Tuning an antibody against a fungal CBM6 domain

The starting design is an antibody Fv, a pair of heavy and light variable domains, set against the CBM6 domain of mannan endo-1,4-beta-mannosidase A from Piromyces sp.

Target: VYYEAEDGKLNGITVFKELSGFSGKGYVGRFENPGNSVTVTVDAPATGMYDLSIIYCANMGQKINSLTVNDQSVGDITFTENTKFETKDVGAVYLNKGKNTIGLVSSWGWMWVDAFVIN

Starting design: VH: QVQLQQSGPRLVRPSQTLSLTCAISGDSVTKSSVAWNWIRQSPSRGLEWLGYTFYVSRFHNDYAVSVKSRITVNPDTSRNQFTLQLNSVTPEDTALYYCARQYDGGPFQYWGQGTLVTVSS VL: QSALTQPASVSGSPGQSITISCTGTSSNIGGYDIVSWYQQHPDKAPKVLLYYVNRRASGVSSRFSGSKSGNTASLTISGLQAEDQADYHCSSFEPSNKYVFGGGTKLTVL

Predicted structure:
């Protein structure tokens, strides 16, 4: 299930459309300052583990940003340098039945985020 | 307010190591989303980025290709400072050296006062 | 040789507008919107005027504006004033060296 980053809660970042290969209405960036973030609300049918992927572009070198689940940091994610939107498999996240939040918070974060994908 | 105060010797002999310190006040060397840089300026080459360090769980460094084999940038969390070490200097390393803070992808927003280092016998 | 090419000097009269160019390649200015401009008065550290091509730093007059086209970035100063007399440096992101600078332009206000 796709959760478009541009439909999420944006803190200090905005929507862009200049790069190609994004889904939906655009993608978000540039995570220029501490605390810049995107957060999506995800509805889980059952409590348990879900596979998370992030569709991103990091065309200014490798980036390292903090993943949050239900507003708690669960670790840093390394995004390998690339030139087009690609899928980063993050791994499993624990979600409660019903509404959860999943977010990415700036640490070394000048990059572009298209979507969060929960399976 | 963020301030960067530089110190270090102003004369270094060829083949020795140039070592400069940048002390940080009003901020932390481990501040999220910032890098701590060294930049130098000479009449012949203008401004030249040398390298930086930034902190995400640990310090990460990157350096300009032209000096990569000779440079180290060393952060020091206990003193809230970072140092430049440039090995095997030649007269071509004579320059005005600056430290500077930047956000990732952002401009060099805060600068130290500069240290003119002369490399000569 | 600087990676980005700027004119060595430009001049203008009070009240006029001037433009300083900064030409690079598709690997820097042409490929990235990470272009900054710095003003440097004698014996002072550089001070950022613009970043991300056209965004003014806090406290910088709207007389300073920036643009780029292809591999060339431009700084425009309108309504020249005596205090604008300084050196001006451009910079760009470049993957191999992270940041590259122009050789600098000396602006004289006559």
């Amino acid at each position: 299930v796709y959760y478009e980053a541009e439909d999420g809660k944006l803190n200090g970042i905005t929507v862009f459309k200049e790069l190609s290969g994004f889904s939906g209405k655009g993608y978000v960036g540039r995570f220029e300052n501490p605390g810049n973030s995107v957060t999506v609300t995800v509805d889980a049918p059952a409590t348990g583990m879900y596979d998370l992927s992030i569709i991103y572009c990091a065309n200014m070198g490798q980036k390292i940003n903090s993943l949050t689940v239900n507003d708690q940091s669960v670790g840093d994610i390394t995004f390998t340098e690339n030139t087009k939107f690609e899928t980063k498999d993050v791994g499993a996240v624990y979600l409660n039945k019903g509404k959860n939040t999943i977010g990415l918070v700036s640490s070394w974060g000048w990059m572009w985020v298209d979507a969060f994908v929960i399976n | 307010q963020v301030q960067l105060q530089q110190s270090g010797p102003r004369l270094v002999r060829p083949s020795q190591t140039l070592s400069l310190t940048c002390a940080i006040s009003g901020d932390s060397v481990t501040k999220s989303s910032v890098a701590w840089n060294w930049i130098r300026q000479s009449p012949s080459r203008g401004l030249e980025w040398l390298g930086y360090t930034f902190y995400v769980s640990r310090f990460h460094n990157d350096y300009a290709v032209s000096v990569k084999s000779r440079i180290t940038v060393n952060p020091d969390t206990s003193r809230n400072q970072f140092t430049l070490q440039l090995n095997s200097v030649t007269p071509e390393d004579t320059a005005l050296y600056y430290c500077a803070r930047q956000y990732d992808g952002g401009p060099f927003q805060y600068w130290g006062q500069g240290t003119l280092v002369t490399v000569s016998s | 040789q600087s990676a980005l090419t700027q004119p060595a000097s430009v001049s203008g009269s009070p009240g006029q507008s001037i433009t300083i160019s900064c030409t690079g390649t598709s690997s820097n200015i042409g490929g990235y919107d990470i272009v900054s401009w710095y003003q440097q008065h004698p014996d002072k550290a550089p001070k950022v005027l613009l970043y991300y091509v056209n965004r003014r730093a806090s406290g910088v007059s709207s007389r300073f504006s920036g643009s780029k086209s292809g591999n060339t970035a431009s700084l425009t100063i309108s309504g020249l004033q005596a205090e604008d007399q300084a050196d001006y440096h451009c910079s760009s992101f470049e993957p191999s060296n992270k940041y590259v600078f122009g050789g600098g332009t000396k602006l004289t206000v006559l």

Numbering runs sequentially along each chain, and antibody residues are labelled heavy or light. Every structure and binding change here comes from computer prediction, with nothing measured.

Heavy A35, Y52 and F54 gather around target W108, a loop tryptophan. Heavy D104, in CDR-H3, forms a salt bridge with target K63 and hydrogen bonds to the backbone of target G109 and W110. CDR-H2 also reaches target strand residues I64 and D76, while light Y32, I34 and F93 lie against target M60. Each trial mutates the template, meaning the best design so far.

Trial 1. Does heavy Q102→H + light P95→I make the antibody bind better? Result: Yes, predicted binding goes up slightly. Neither original residue has a lasting contact with the target. The isoleucine rests against target M60 and E81, adding a nonpolar partner for the methionine, while the histidine grazes target W108. An unfavorable approach between light D33 and target E18, both negative, also disappears. The credit cannot be divided, and both mutations enter the template.

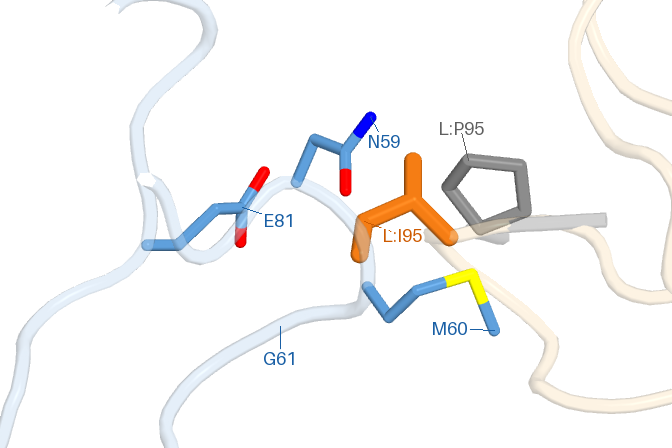
Light P95→I beside target M60 and E81, with the old side chain gray, the new one orange and target residues blue. Dashes in these pictures mark polar contacts in a single prediction; only those that persist from model to model count as bonds in the text.

Trial 2. If the template acquires heavy H60→Y, which way does binding move? Result: Probably nowhere; the prediction stays flat. Histidine and tyrosine both lean on target I64 from CDR-H2, and the larger ring finds no new partner. The template keeps its histidine.

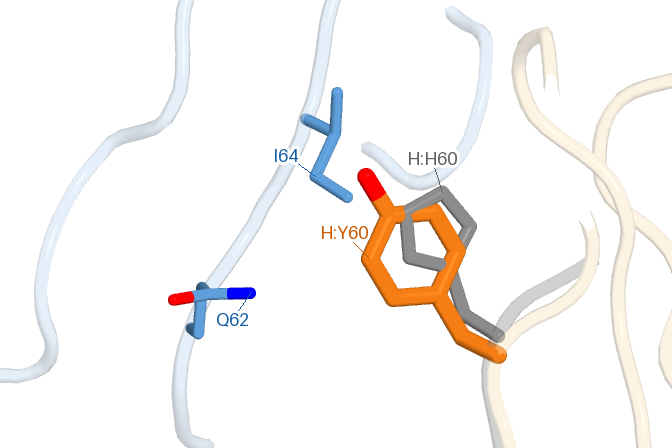
Heavy H60→Y beside target Q62 and I64.

Trial 3. True or false: heavy H60→Y + heavy D104→T strengthens binding? Result: False; predicted binding gets weaker. The tyrosine again meets target I64. Threonine still touches target W108 but gives up the salt bridge to K63 and the backbone hydrogen bonds to G109 and W110. Light R55 also loses its salt bridge with target E32. Since the tyrosine alone is neutral, suspicion falls on the threonine. Neither is kept.

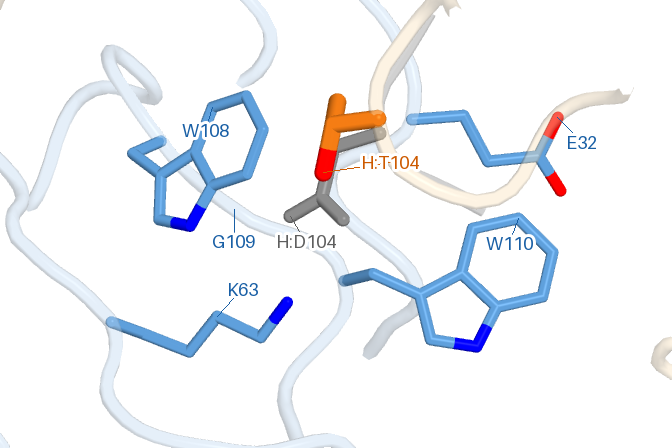
Heavy D104→T among target K63, W108, G109 and W110.

Trial 4. What is the verdict on light F93→I: tighter, looser or the same? Result: Looser, by prediction. Both side chains contact target M60 from CDR-L3, though an aromatic ring may suit the methionine's sulfur better. Elsewhere the light chain gains polar contacts, but heavy S33 loses hydrogen bonds to target S106 and S107, and heavy Y103 leaves target P34. The cost may therefore lie in a shift of the whole antibody. The phenylalanine stays.

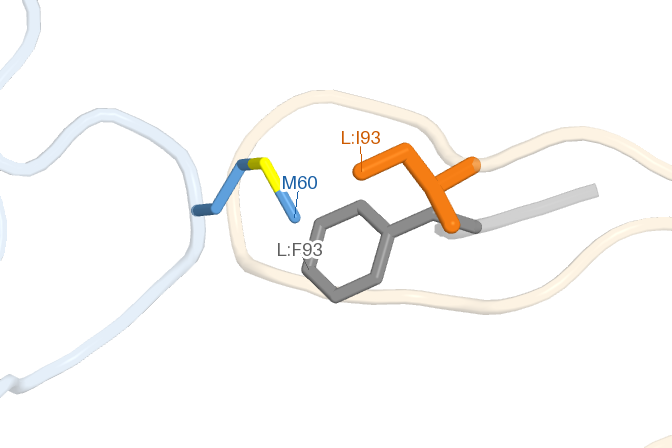
Light F93→I next to target M60.

Trial 5. Does heavy D104→T by itself improve binding? Result: No, it is predicted to bind worse. Threonine sits against target W108, G109 and W110, but without the aspartate's backbone hydrogen bonds or its salt bridge to target K63. Filling the space seems insufficient where a lysine and a loop backbone offer partners for a carboxylate. The template is unchanged.

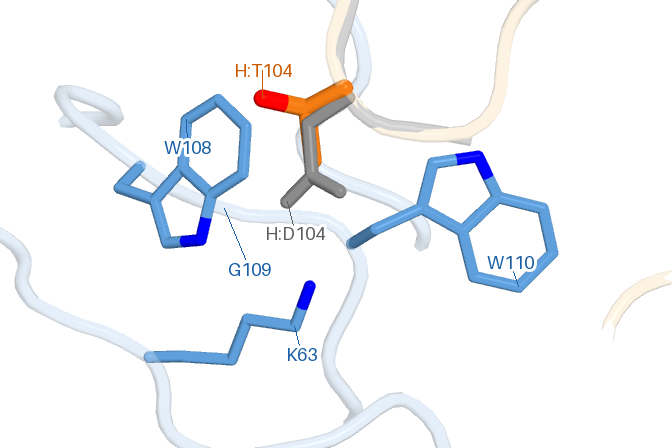
Heavy D104→T with target K63 and the loop from W108 to W110.

Trial 6. Suppose the template takes on heavy V34→R: where does binding go? Result: Upward, most likely, and by a large predicted margin. The valine in CDR-H1 only brushes target W108, and the arginine only brushes target P34 and W108. Nearby, heavy S32 comes to rest on target S107, while heavy S33 loses a hydrogen bond to target S106. The loop may settle differently, but these contacts do not explain so large a gain. The arginine joins the template.

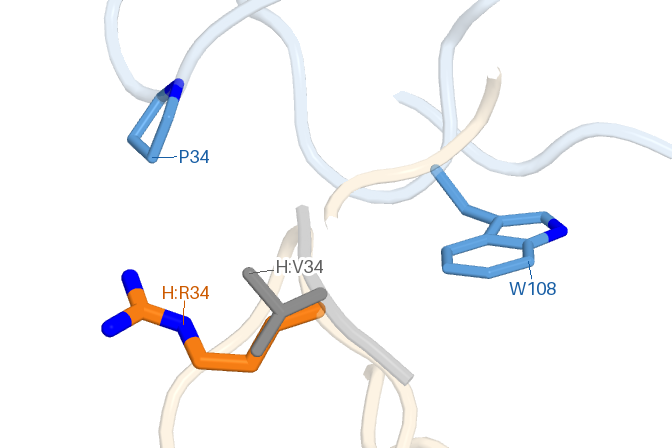
Heavy V34→R near target P34 and W108.

Trial 7. True or false: heavy D104→E + light Y52→R tightens the complex? Result: False; modelled binding is far weaker. Glutamate keeps the salt bridge to target K63 and still hydrogen bonds to the tryptophan loop, in an altered pattern. The arginine turns the tyrosine's packing against target E32 into a salt bridge, but brings positive charge close to target R30. Heavy chain contacts with target S107 and P34 also fall away. The longer acid, the repulsion or both could be responsible, and the pair is dropped.

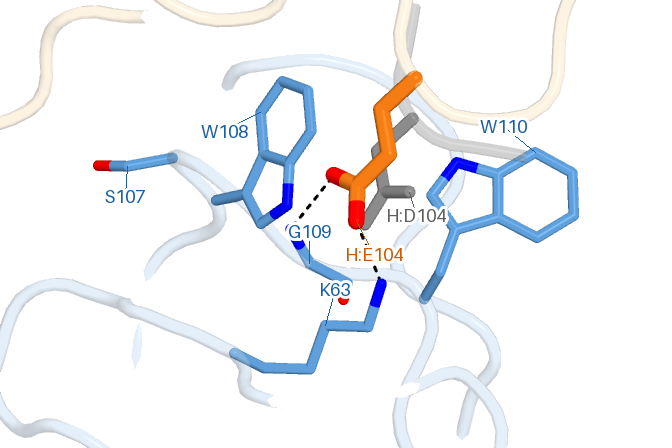
Heavy D104→E with target K63 and the loop from S107 to W110.

Trial 8. Tighter, looser or the same with heavy F54→L + heavy V56→R? Result: Far looser, the prediction says. In the template, the phenylalanine lies against target W108 and the valine against target I64 and S107. The variant cannot be placed reliably on the target, so its contacts are unknown. Removing a ring and putting a long, charged side chain in a partly nonpolar spot could each do harm. Neither carries forward.

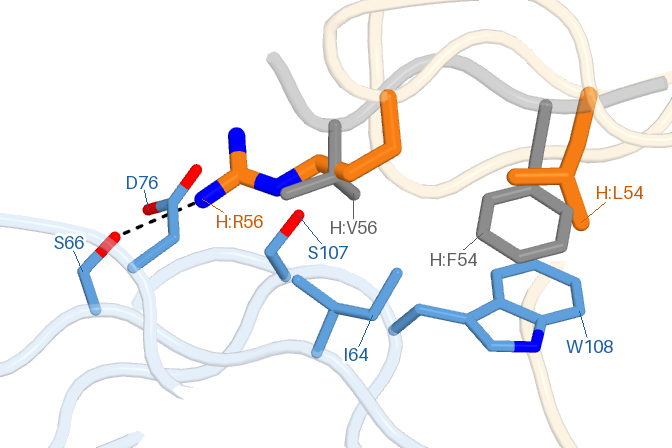
Heavy F54→L + heavy V56→R with target I64, D76, S107 and W108.

Trial 9. Does light F93→I help now that the template carries heavy R34? Result: No, predicted binding stays about the same. Isoleucine again takes over the contact with target M60. Light I95 slips off target M60 and E81, while light Y32 and Y52 gain contacts with target W110, perhaps in compensation. The heavy chain losses of trial 4 do not recur, suggesting that this mutation's cost depends on its surroundings. It is not adopted.

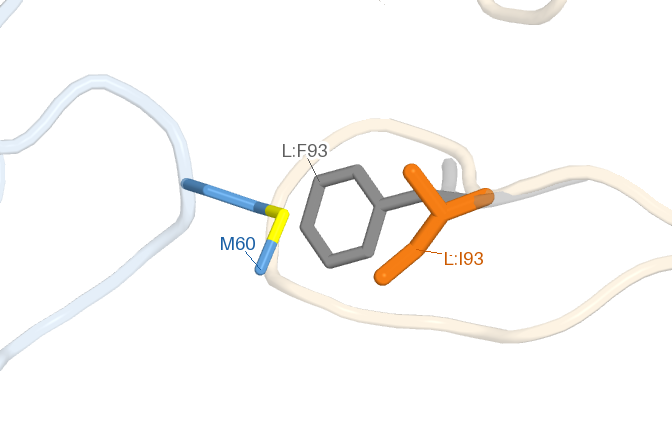
Light F93→I and target M60.

Trial 10. If heavy D104→S enters the template, which direction does binding take? Result: Downward, and steeply in the prediction. Serine hydrogen bonds to target K63 and the G109 backbone, but has no charge for a salt bridge and loses the aspartate's hold on target W110. Light Y32 also loses its hydrogen bond to target N59. A hydroxyl appears to be a poor substitute for the carboxylate, which stays.

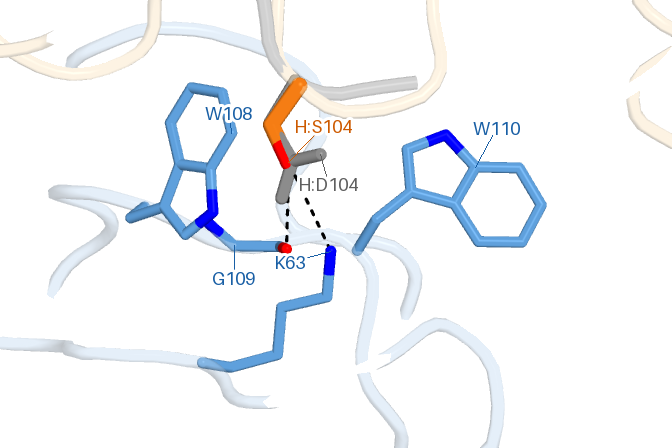
Heavy D104→S among target K63, W108, G109 and W110.

Trial 11. True or false: light Y52→N strengthens binding? Result: False; computed binding weakens. Asparagine makes a hydrogen bond to target E32 in place of the tyrosine's packing, and neighboring light R55 loses its salt bridge to that glutamate. Light R55 also escapes the like charge of target R30, but that relief apparently does not cover the losses. The template retains tyrosine.

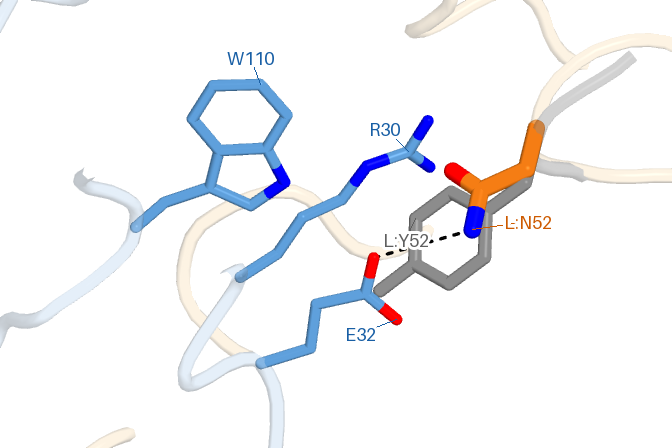
Light Y52→N near target R30, E32 and W110.

Trial 12. What is the call on heavy H102→R + light I95→P: tighter, looser or the same? Result: Much looser, as modelled. Arginine, like histidine, only skims target W108. Restoring proline removes the packing against target M60 and leaves just a faint touch on E81. That loss may matter, but trial 9 loses the same packing with little effect, so the arginine's bulk or charge may contribute too. Both mutations are discarded.

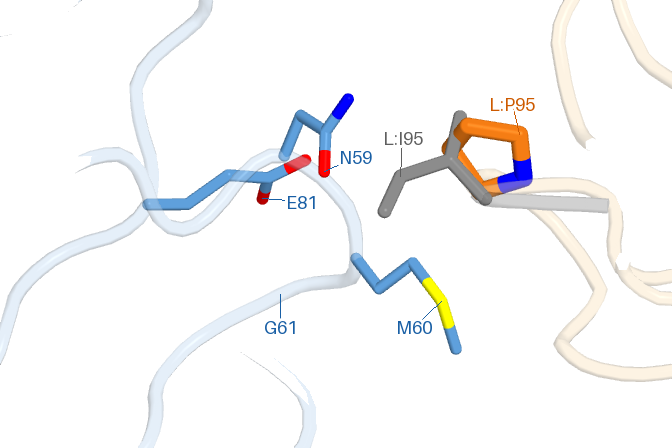
Light I95→P beside target N59, M60, G61 and E81.

Trial 13. Does heavy S32→Y make the antibody bind better? Result: Yes, predicted binding rises slightly. Tyrosine preserves the serine's contact with target S107 and adds a hydrogen bond to target D76. Both side chains carry a hydroxyl, but the ring holds it much farther out, which plausibly brings the aspartate within reach. The tyrosine becomes part of the template.

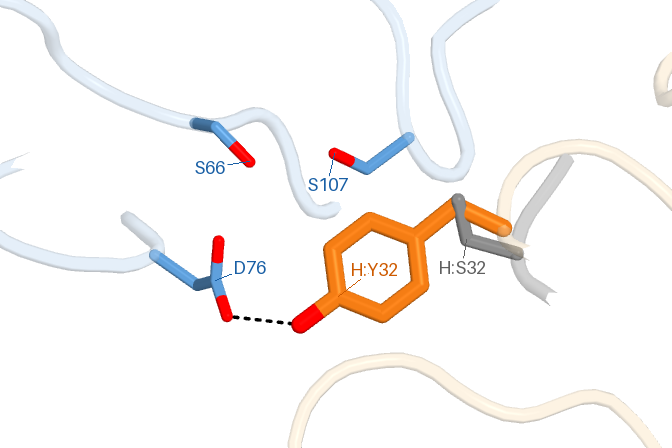
Heavy S32→Y with target S66, D76 and S107.

Trial 14. Were the template to acquire heavy F54→V, how would binding move? Result: Downward, according to the prediction. Valine still touches target W108, but offers the broad indole less surface than phenylalanine does, a likely reason for the decline. Heavy V56 also loses contact with target D76, and new packing elsewhere, including heavy H102 on target W108, does not appear to compensate. The phenylalanine remains.

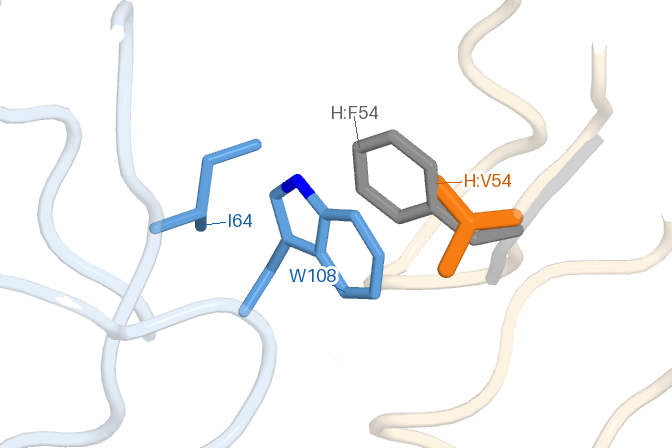
Heavy F54→V beside target I64 and W108.

Trial 15. True or false: heavy A35→L improves binding? Result: False; predicted binding is far weaker. The alanine's methyl group sits directly against target W108, and with leucine no trustworthy bound arrangement emerges. Crowding is a reasonable guess, though there are no new contacts to confirm it. The template keeps alanine.

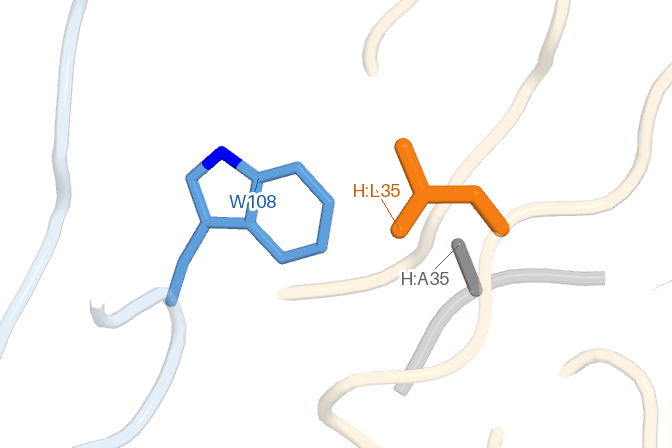
Heavy A35→L with target W108.

Trial 16. Is binding tighter, looser or the same after heavy G105→S? Result: Looser, by prediction. The glycine in CDR-H3 lightly touches target M60 and W110. Serine presses more fully on W110, but light Y32 loses its hydrogen bond to the backbone of target N59. Glycine may allow a backbone shape or close fit that even a small side chain disturbs. The mutation is left out.

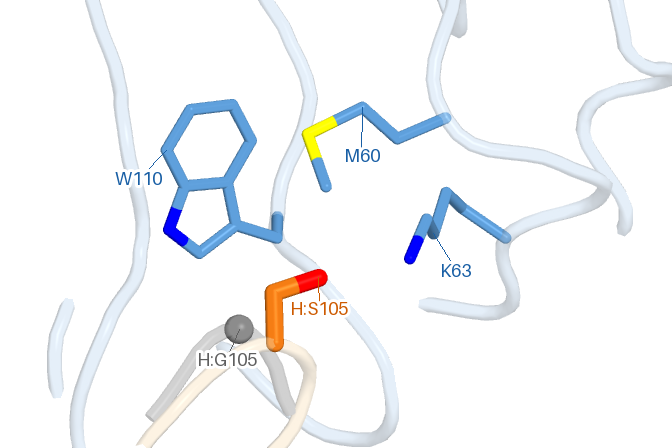
Heavy G105→S near target M60, K63 and W110.

Trial 17. Does heavy D104→Y give better binding? Result: No, it is predicted to bind far worse. Tyrosine packs along target E32 and the loop from S107 to W110, and hydrogen bonds to target S106 and the backbone of F31 and N33. Yet the salt bridge to target K63 and the backbone bonds to G109 and W110 are gone. Broader contact seems unable to replace that specific polar fit, so the aspartate stays.

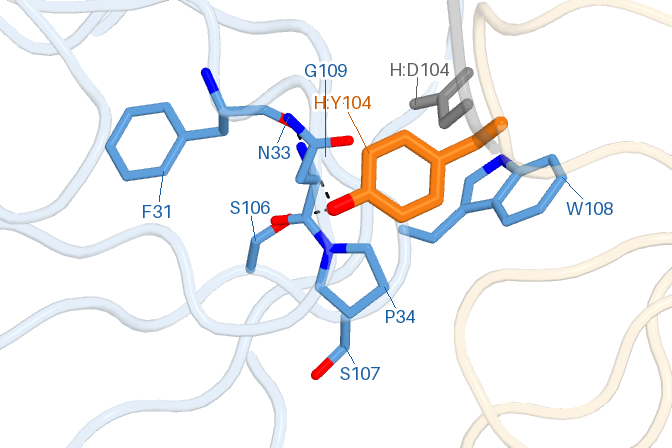
Heavy D104→Y among target F31, N33, S106, W108 and G109.

The best design overall is the template from trial 13, carrying heavy S32→Y + heavy V34→R + heavy Q102→H + light P95→I. It is predicted to bind far better than the start, and its interface is modelled with confidence.

Final design: VH: QVQLQQSGPRLVRPSQTLSLTCAISGDSVTKYSRAWNWIRQSPSRGLEWLGYTFYVSRFHNDYAVSVKSRITVNPDTSRNQFTLQLNSVTPEDTALYYCARHYDGGPFQYWGQGTLVTVSS VL: QSALTQPASVSGSPGQSITISCTGTSSNIGGYDIVSWYQQHPDKAPKVLLYYVNRRASGVSSRFSGSKSGNTASLTISGLQAEDQADYHCSSFEISNKYVFGGGTKLTVL

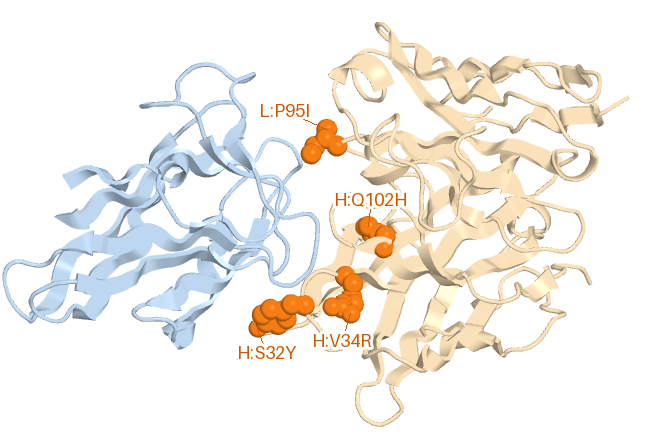
The whole final complex, with the target pale blue, the antibody pale orange and side chains that differ from the start as orange spheres.

So what does this target want? The predictions most consistently favor aspartate at heavy 104, where a short, negative side chain engages both target K63 and the backbone of G109 and W110. Threonine, serine and tyrosine all do worse, as does glutamate, though it is tried only with another mutation. Around target W108 and W110, they favor a small alanine at heavy 35, an aromatic ring at heavy 54 and glycine at heavy 105.

In CDR-H1, arginine at heavy 34 gives the largest predicted gain, for unclear reasons, and tyrosine at heavy 32 adds a little, probably by reaching target D76. On the light chain, the favored design sets Y52 and R55 against target E32 and surrounds target M60 with nonpolar surface. Phenylalanine at light 93 matches or beats isoleucine, while isoleucine at light 95 earns its place jointly with histidine at heavy 102.

The predictions argue against removing the charge at heavy 104, adding bulk at heavy 35 or 105, and trading the rings at heavy 54 or light 52 for smaller side chains, even when the replacement makes contacts of its own.